The target, an RNA-directed DNA polymerase from Araneoidea (possibly a single domain), had the sequence: MDKGSMMADSFRSEQECCAELALVWKHAKESKGNYYEVDGYLLHRDKILGESIGQLVIPKCIRTEVLRLAHTSVFSSHMGPKTTHERIKYSFFWEGLRADVKKFCEPCKEC

The starting binder, a nanobody, had the sequence: QVQLVESGGGLVQAGGSLRLSCAASGRTSSISNMAWFRRAPGKEREFVAAINLLLLPTYYTDSVKGRFTISRDHAKNTVSLQMNSLRPEDTAVYYCAAGLGFSRTASGYSSWGQGTRVTVSA

Modelled complex:
Amino acid sequence: MDKGSMMADSFRSEQECCAELALVWKHAKESKGNYYEVDGYLLHRDKILGESIGQLVIPKCIRTEVLRLAHTSVFSSHMGPKTTHERIKYSFFWEGLRADVKKFCEPCKEC
Amino acid sequence: QVQLVESGGGLVQAGGSLRLSCAASGRTSSISNMAWFRRAPGKEREFVAAINLLLLPTYYTDSVKGRFTISRDHAKNTVSLQMNSLRPEDTAVYYCAAGLGFSRTASGYSSWGQGTRVTVSA
């Protein structure tokens, strides 16, 4: 059993039911802006990172869990804020991501 | 640098099943997505399935939806592709790929295995 991970069906439900994403879902279905849908998931593309790379849009309620997973990696080692941000930004997207990563990593004592 | 080793390929009759595995070793902190691509004879590599290792959402090409399942065994640092209801057109060399983000194109992945052959006979 994968610890700290979220099952794919639970994540899809969180994306669909999160009220803060309602407008984003509308834009994705209308093919407006940098949001789009793949296999029922809401994705974002960042032209600076490359248009072939899709970022999974993370609802507010699970951002802390994503930060925890990215910070501790599959090695169970703690990463600094730069590495944590790098791991997140290619896979995930939300407004204020960089600031949230910095704040999350500053008090880490296990490093 | 991440090393990827595929296993599980073979010969199977149409309608049958196979399970492919991909073991990742080395600097696995540098990857957060793994994918399967396949190359049929005379064709270009095409996307089959992908999984995000941190949050476990899955993606599939249309032709394999409902028949193939990608999954992760966290304890063994492996990703598997369960292939059911196989068809002759699934015949290909299957490649494991890894990278930082999701992509349906091969250029989105930085690490590749050497491939495992799957042959589906009529």
């Amino acid at each position: 059993m994968d610890k700290g991970s979220m099952m794919a069906d639970s994540f899809r439900s969180e994306q669909e039911c999160c009220a803060e994403l309602a407008l984003v879902w509308k834009h994705a279905k209308e093919s407006k802006g940098n949001y789009y849908e793949v296999d029922g998931y809401l994705l974002h593309r960042d032209k600076i990172l490359g248009e072939s790379i899709g970022q999974l849009v993370i609802p507010k309620c699970i951002r802390t869990e994503v930060l925890r997973l990215a910070h501790t990696s599959v090695f169970s080692s703690h990463m600094g804020p730069k590495t944590t941000h790098e791991r997140i930004k290619y896979s995930f997207f939300w407004e204020g991501l960089r600031a949230d990563v910095k704040k999350f990593c500053e008090p880490c004592k296990e490093c | 640098q991440v090393q990827l080793v595929e296993s599980g390929g073979g010969l199977v009759q149409a309608g049958g099943s196979l399970r492919l595995s991909c073991a990742a070793s080395g600097r696995t902190s540098s990857i957060s997505n793994m994918a399967w691509f396949r190359r049929a004879p005379g064709k270009e590599r095409e996307f089959v399935a992908a999984i995000n290792l941190l949050l476990l959402p899955t993606y599939y090409t249309d032709s394999v939806k409902g028949r193939f399942t990608i999954s992760r065994d966290h304890a063994k640092n492996t990703v598997s592709l369960q292939m059911n209801s196989l068809r002759p057109e699934d015949t290909a060399v299957y490649y494991c790929a890894a990278g930082l983000g999701f992509s349906r194109t091969a250029s989105g992945y930085s690490s590749w295995g050497q491939g495992t052959r799957v042959t589906v006979s009529a």

The site combined a largely hydrophobic helical surface, including target Phe11, Val66, Leu69 and Ala70, with loop residue Phe92 and strand residues Val38, Tyr41, Leu43 and Leu56. Target Asp39, Arg87 and Ser91 offered polar partners. The binder's CDR2 loop supplied most of the packing, supported by CDR1 and CDR3. Numbering is sequential along each chain and follows no antibody scheme.

All structures and binding outcomes were predicted computationally, and none was measured. Each candidate added two mutations to the running best, initially the starting design, and was compared with it.

## Candidate 1

Ser29 to Met and Ser107 to Gly replaced serines that only brushed the target, the first at Ser73, Phe75, Met79 and Arg87, the second at Ser52. The candidate ranked about the same and was not kept. The binder shifted, and neither new residue made steady contact, suggesting that these serines contributed little.

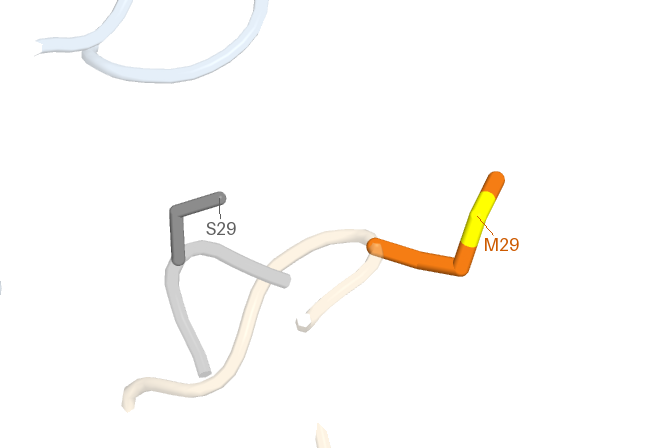
Ser29 to Met, with the old side chain gray and the new orange; target residues, blue in other close-ups, are too distant to appear. Each close-up shows one of several predicted models, with close polar atoms joined by dashes; the discussion ignores those that don't recur across predictions.

## Candidate 2

Binder Leu56 to Lys altered a residue resting on target Ser5, and Ser103 to Asn one hydrogen-bonded to the target Ser52 backbone. The result was a poorer predicted binder and was dropped. It could not be placed reliably, so no contacts explained the decline.

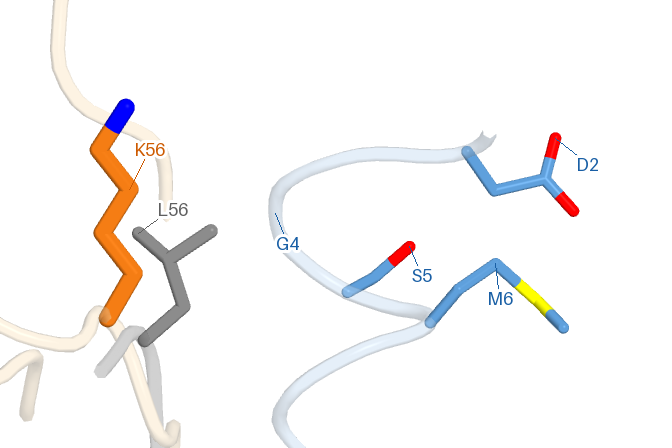
Binder Leu56 to Lys, beside target Asp2, Gly4, Ser5 and Met6.

## Candidate 3

Phe102 to Asn was paired with Thr105 to Asp. The phenylalanine had packed against target Leu43 and shared a backbone hydrogen bond with target Gly54, while the threonine grazed target Ser52. The pair ranked worse and was discarded. No dependable pose emerged, although a polar amide would plausibly cover leucine less well than an aromatic ring.

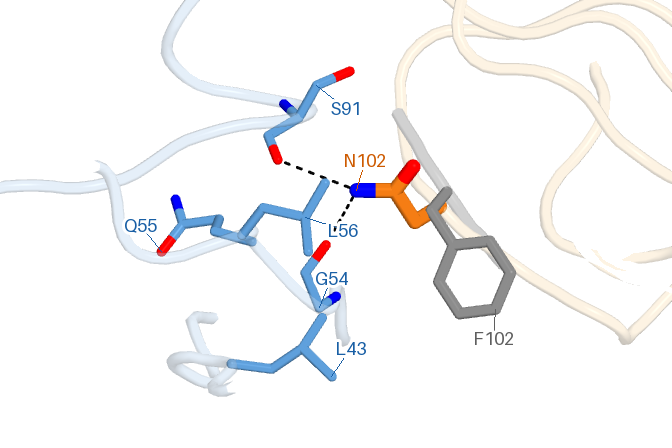
Phe102 to Asn, near target Leu43, Gly54 and Leu56.

## Candidate 4

Leu55 to Phe changed a residue touching target Met6, Phe11, Val66 and Phe92, and Pro57 to Val one touching target Tyr41 and Leu56. Predicted binding was essentially unchanged, and the running best stood. Phenylalanine exchanged target Met6 for Ile62, and valine added target Ala8. Both positions apparently tolerated other hydrophobic shapes.

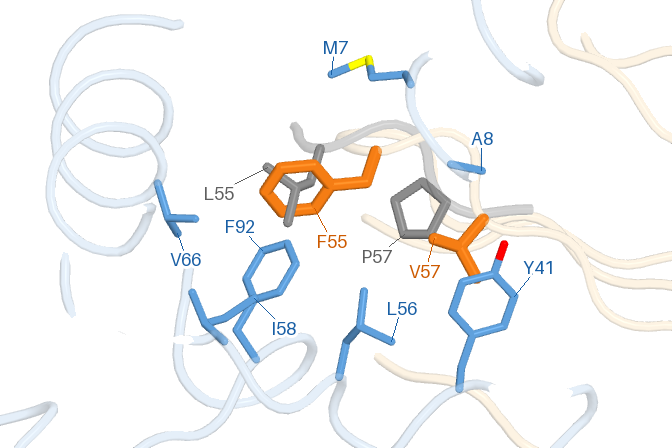
Leu55 to Phe and Pro57 to Val, among target Ala8, Tyr41, Leu56, Val66 and Phe92.

## Candidate 5

Thr28 to Val affected a contact with target Phe75, while Gly101 to Ser added a side chain where glycine lightly touched target Ile53, Tyr90 and Ser91. The mutations were predicted to diminish binding and were rejected. The pose was uncertain, leaving crowding at position 101 only a possible explanation.

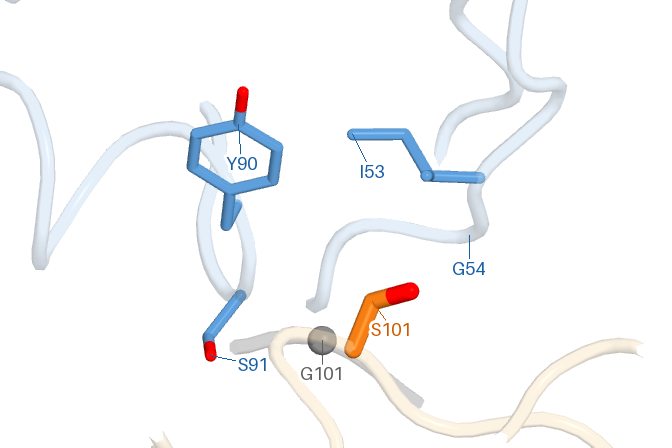
Gly101 to Ser, near target Ile53, Gly54, Tyr90 and Ser91.

## Candidate 6

Ser29 to Ala, at the interface's edge, accompanied Pro57 to Glu, at the contact with target Tyr41 and Leu56. This candidate ranked far worse and was set aside. Although it gave no trustworthy pose, burying a carboxylate against those largely nonpolar side chains would probably be costly.

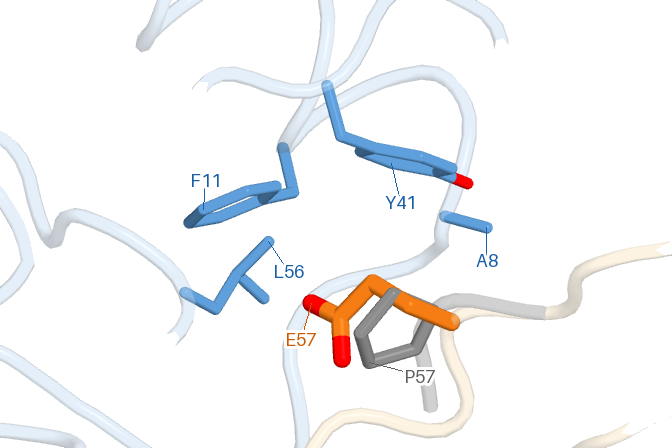
Pro57 to Glu, with target Ala8, Phe11, Tyr41 and Leu56.

## Candidate 7

Binder Leu56 to Arg replaced the residue lying on target Ser5, and Gly101 to Phe the glycine beside target Ile53, Tyr90 and Ser91. Together they were predicted to destabilize the complex greatly and were not retained. No reliable placement was found; the ring may have lacked room, though the new charge could also have contributed.

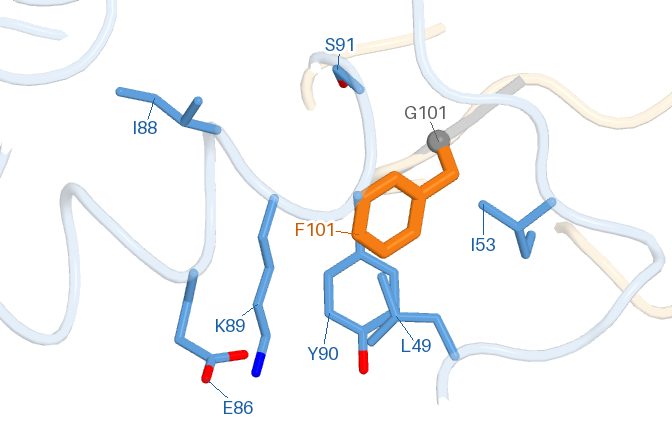
Gly101 to Phe, near target Ile53, Lys89, Tyr90 and Ser91.

## Candidate 8

Leu55 to Ile and Pro57 to Glu altered the contacts around target Phe11 and Phe92 and around target Tyr41 and Leu56, respectively. A much poorer predicted binder resulted, leaving the starting design in place. Its pose was unresolved, but a second large loss with Glu57, beside a different partner mutation, implicated the charge.

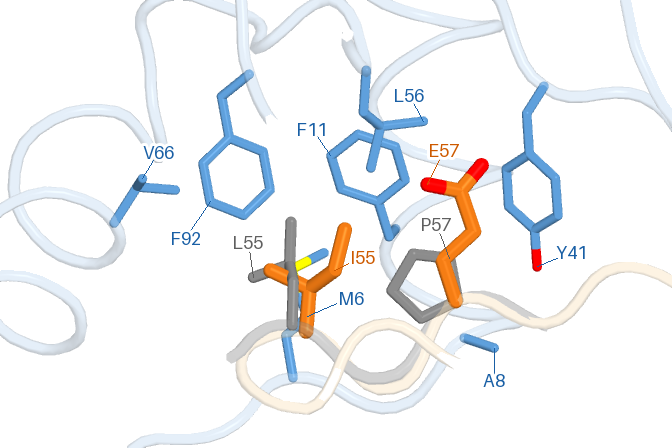
Leu55 to Ile and Pro57 to Glu, among target Phe11, Tyr41, Leu56, Val66 and Phe92.

## Candidate 9

Ser29 to Glu changed the peripheral serine, and Leu54 to Ile a residue packed against target Ala70 and Phe92. The candidate ranked far better and became the running best.

Ile54 kept both contacts and added target Leu69 and Arg87, suggesting that its branching suited the helical surface. Glu29 only skimmed the target, though it may have attracted the positive target Arg87, whose backbone now hydrogen-bonded to binder Ser32. The mutations' contributions could not be separated.

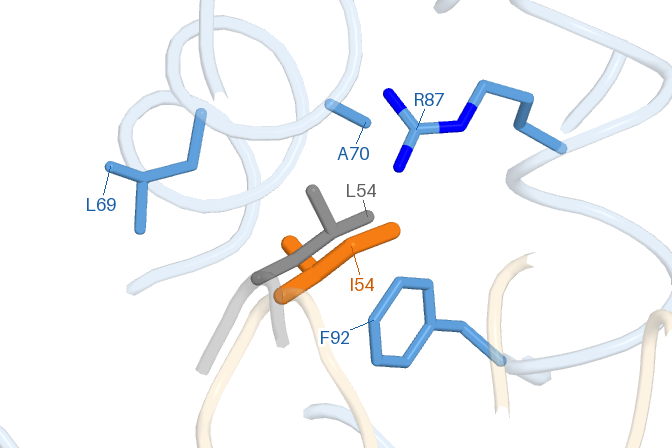
Leu54 to Ile, with target Leu69, Ala70, Arg87 and Phe92.

## Candidate 10

Ser32 to Arg and Ser107 to Arg replaced serines hydrogen-bonded to the target Arg87 backbone and target Glu51, respectively. The pair was predicted to diminish binding sharply and was discarded. Arg107 formed a salt bridge with target Glu51, while Arg32 touched target Val74 and Ser91 but lay near target Arg87. Repulsion between like charges probably outweighed the gains.

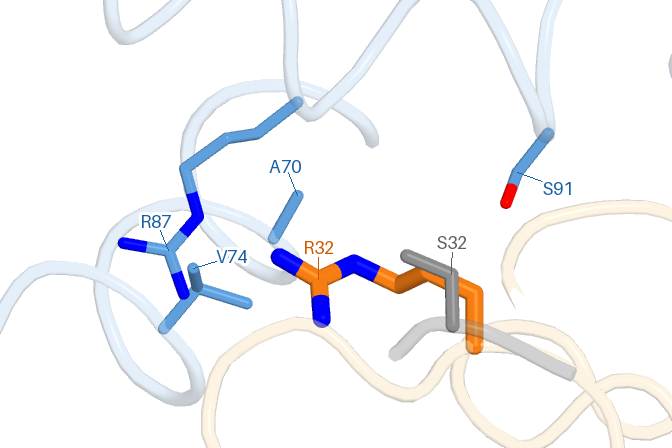
Ser32 to Arg, near target Ala70, Val74, Arg87 and Ser91.

## Candidate 11

Leu53 to Ala shortened a residue that scarcely reached target Phe75, and Tyr59 to Met removed a ring lying against target Val38 and Tyr41. The design ranked far worse and was dropped. Lost aromatic packing was a plausible cause, but no credible pose was available to confirm it.

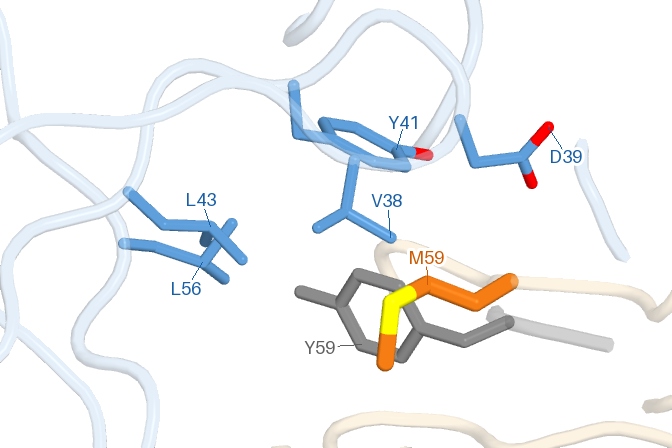
Tyr59 to Met, beside target Val38, Asp39, Tyr41 and Leu43.

## Candidate 12

Ile54 to Met changed the contact with target Leu69, Ala70, Arg87 and Phe92, and Tyr59 to Trp that with target Val38 and Tyr41. The ranking hardly moved, and neither was adopted. Met54 kept its partners except target Arg87, while Trp59 added target Asp39 and Leu56 and hydrogen-bonded to the target Val38 backbone. Gains and losses may have cancelled.

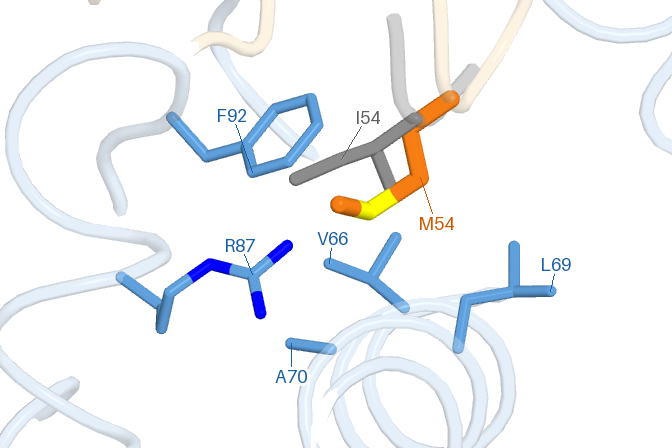
Ile54 to Met, with target Leu69, Ala70, Arg87 and Phe92.

## Candidate 13

Ile54 to Leu restored the original residue against the target helices, while Gly101 to Pro replaced a glycine grazing target Ile53, Gly54 and Tyr90. This much poorer predicted binder was rejected. Its placement was uncertain; the reversion may have undone an earlier gain, and proline may have distorted CDR3.

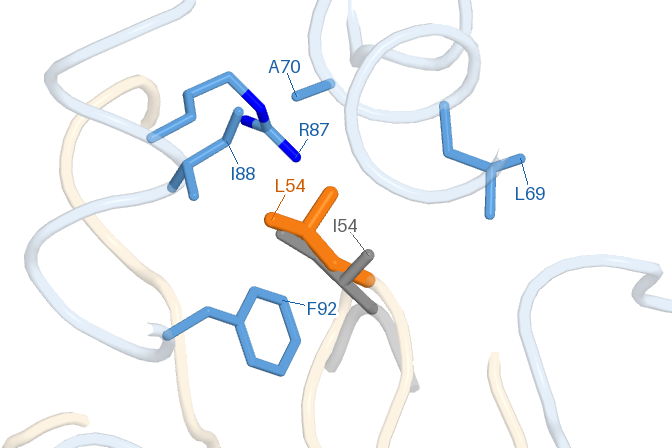
Ile54 to Leu, with target Leu69, Ala70, Arg87 and Phe92.

## Candidate 14

Ser32 to Leu removed the hydroxyl from a residue bonded to the target Arg87 backbone, and Pro57 to Val altered the contact with target Phe11, Tyr41 and Leu56. The mutations were predicted to boost binding, and both entered the running best.

Leu32 packed against target Ile88 and Ser91, while Val57 kept proline's partners. Since Val57 had earlier appeared in a neutral pair, the leucine's nonpolar packing seemed the likelier cause, although no candidate isolated it.

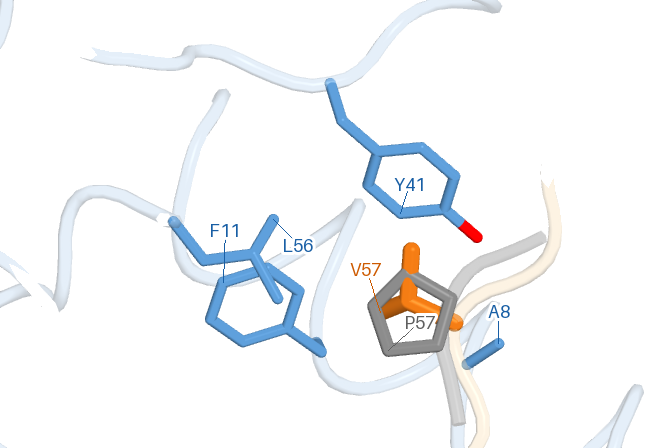
Pro57 to Val, with target Ala8, Phe11, Tyr41 and Leu56.

## Candidate 15

Thr58 to Leu changed a residue loosely adjoining target Asp39 and Tyr41, and Tyr59 to Ile one now resting on target Val38 and Leu43. The candidate ranked far worse and was not kept. Leu58 remained marginal, and Ile59 touched target Val38 and Asp39 but lost Leu43. Alongside the methionine and tryptophan results, this suggested that the strands favored an aromatic partner.

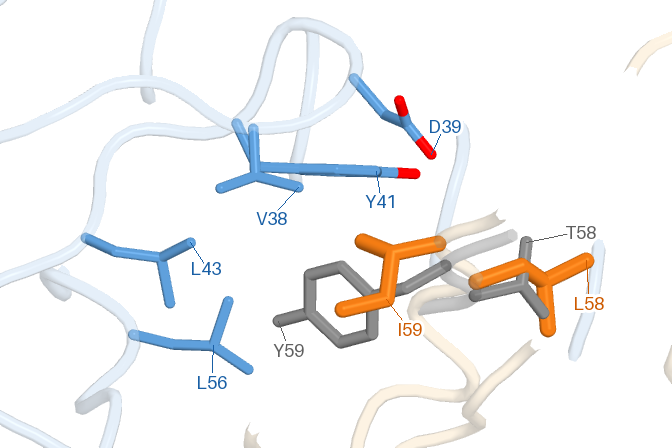
Tyr59 to Ile and Thr58 to Leu, beside target Val38, Asp39, Tyr41 and Leu43.

## Candidate 16

Val57 to Ala trimmed the residue touching target Phe11, Tyr41 and Leu56, and Ser103 to His enlarged the one bonded to the target Ser52 backbone. The pair was predicted to destabilize the complex and was discarded. His103 kept the bond and reached target Ile53, but Ala57 lost target Phe11, probably leaving that patch underfilled.

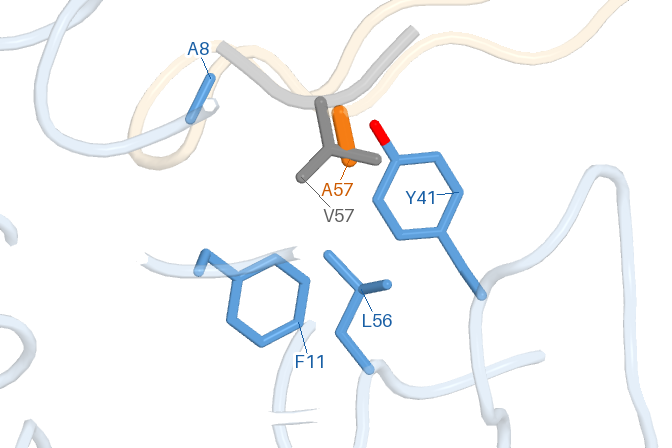
Val57 to Ala, with target Ala8, Phe11, Tyr41 and Leu56.

## Candidate 17

Leu55 to Ile altered packing against target Phe11, Val66 and Phe92, and Val57 to Ile that against target Phe11, Tyr41 and Leu56. Predicted binding stayed about level, so the running best remained. Ile55 traded target Val66 and Phe92 for Met7 and Leu56, and Ile57 added target Ala8, apparently preserving the hydrophobic coverage.

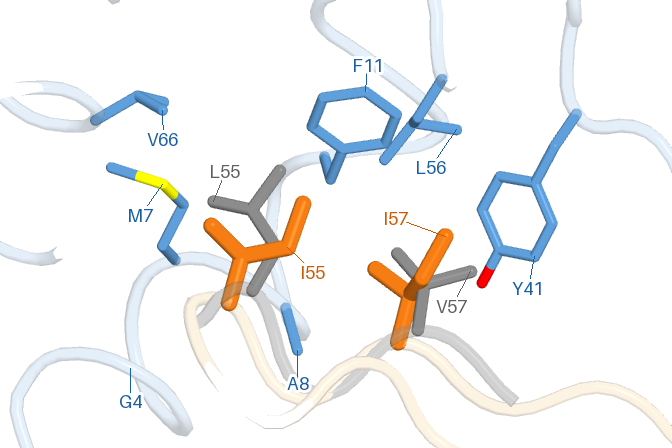
Leu55 to Ile and Val57 to Ile, among target Met7, Ala8, Phe11, Tyr41 and Leu56.

## Candidate 18

Leu32 to Ile changed the contact with target Ile88 and Ser91, and Leu55 to Thr that with target Phe11, Val66 and Phe92. The outcome was a poorer predicted binder, which was dropped. Ile32 added target Phe92, whereas Thr55 touched only target Leu56 and Phe92. Threonine was probably too small and polar for this hydrophobic patch.

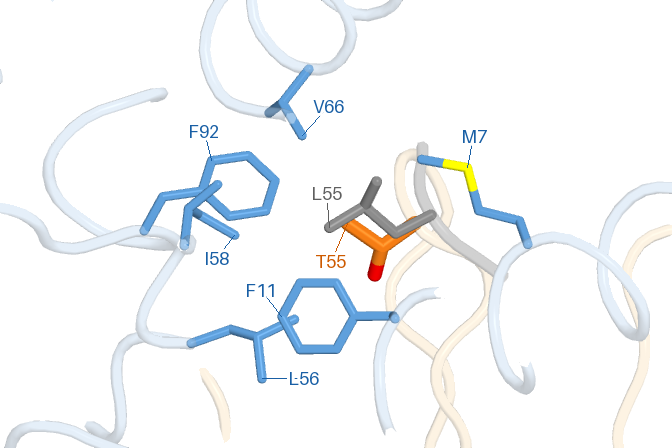
Leu55 to Thr, among target Phe11, Leu56, Val66 and Phe92.

## Candidate 19

Glu29 to Ser reverted a residue skimming target Val74 and Arg87, while Gly99 to Ser changed one without steady target contact. The candidate ranked worse and was rejected. Ser29 made a backbone hydrogen bond to target Arg87, Ser99 remained unengaged, and packing elsewhere against target Ile88 and Val66 disappeared. Lost charge attraction or altered loop shape was possible, but the contacts did not settle the cause.

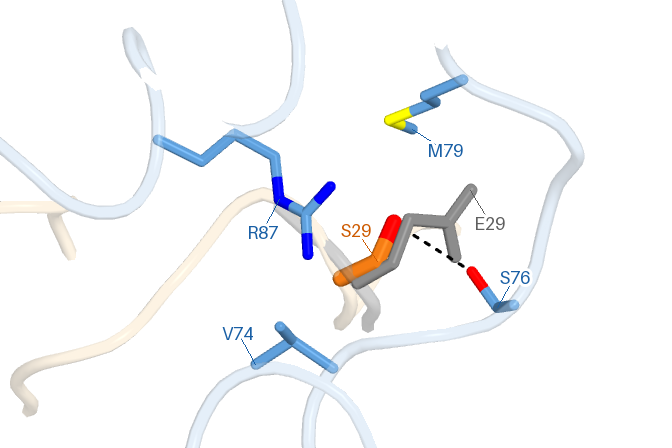
Glu29 to Ser, near target Val74, Ser76, Met79 and Arg87.

## The resulting design

The best design overall was candidate 14: QVQLVESGGGLVQAGGSLRLSCAASGRTESILNMAWFRRAPGKEREFVAAINLILLVTYYTDSVKGRFTISRDHAKNTVSLQMNSLRPEDTAVYYCAAGLGFSRTASGYSSWGQGTRVTVSA

It carried Ser29 to Glu, Ser32 to Leu, Leu54 to Ile and Pro57 to Val. It was a far better predicted binder than the start, with an interface modelled at moderate confidence.

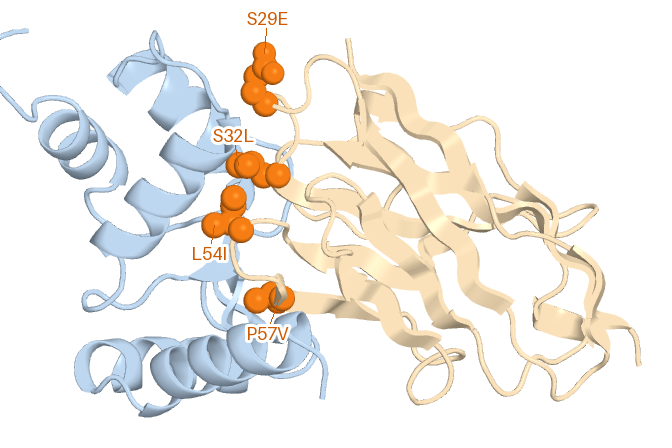
The final complex, with the target pale blue, the binder pale orange and side chains differing from the start as orange spheres.

The predictions favored a hydrophobic CDR2 at the center of the interface. This meant Ile or perhaps Met at binder position 54, against target Leu69, Ala70 and Phe92; Leu, Ile or Phe at 55, against target Phe11; Val or Ile at 57, against target Tyr41 and Leu56; and an aromatic ring at 59, over target Val38. In CDR1 they favored Leu32 beside target Ile88 and, tentatively, Glu29. Polar anchors persisted from binder Asn33 and Leu100 to target Ser91, binder Tyr60 and Lys65 to target Asp39, and binder Phe102 to target Gly54.

With the caveat that mutations came in pairs, the predictions disfavored Arg at binder position 32, Thr at 55, positive charge at 56, Glu or Ala at 57, loss of the rings at 59 and 102, and every tested replacement of Gly101.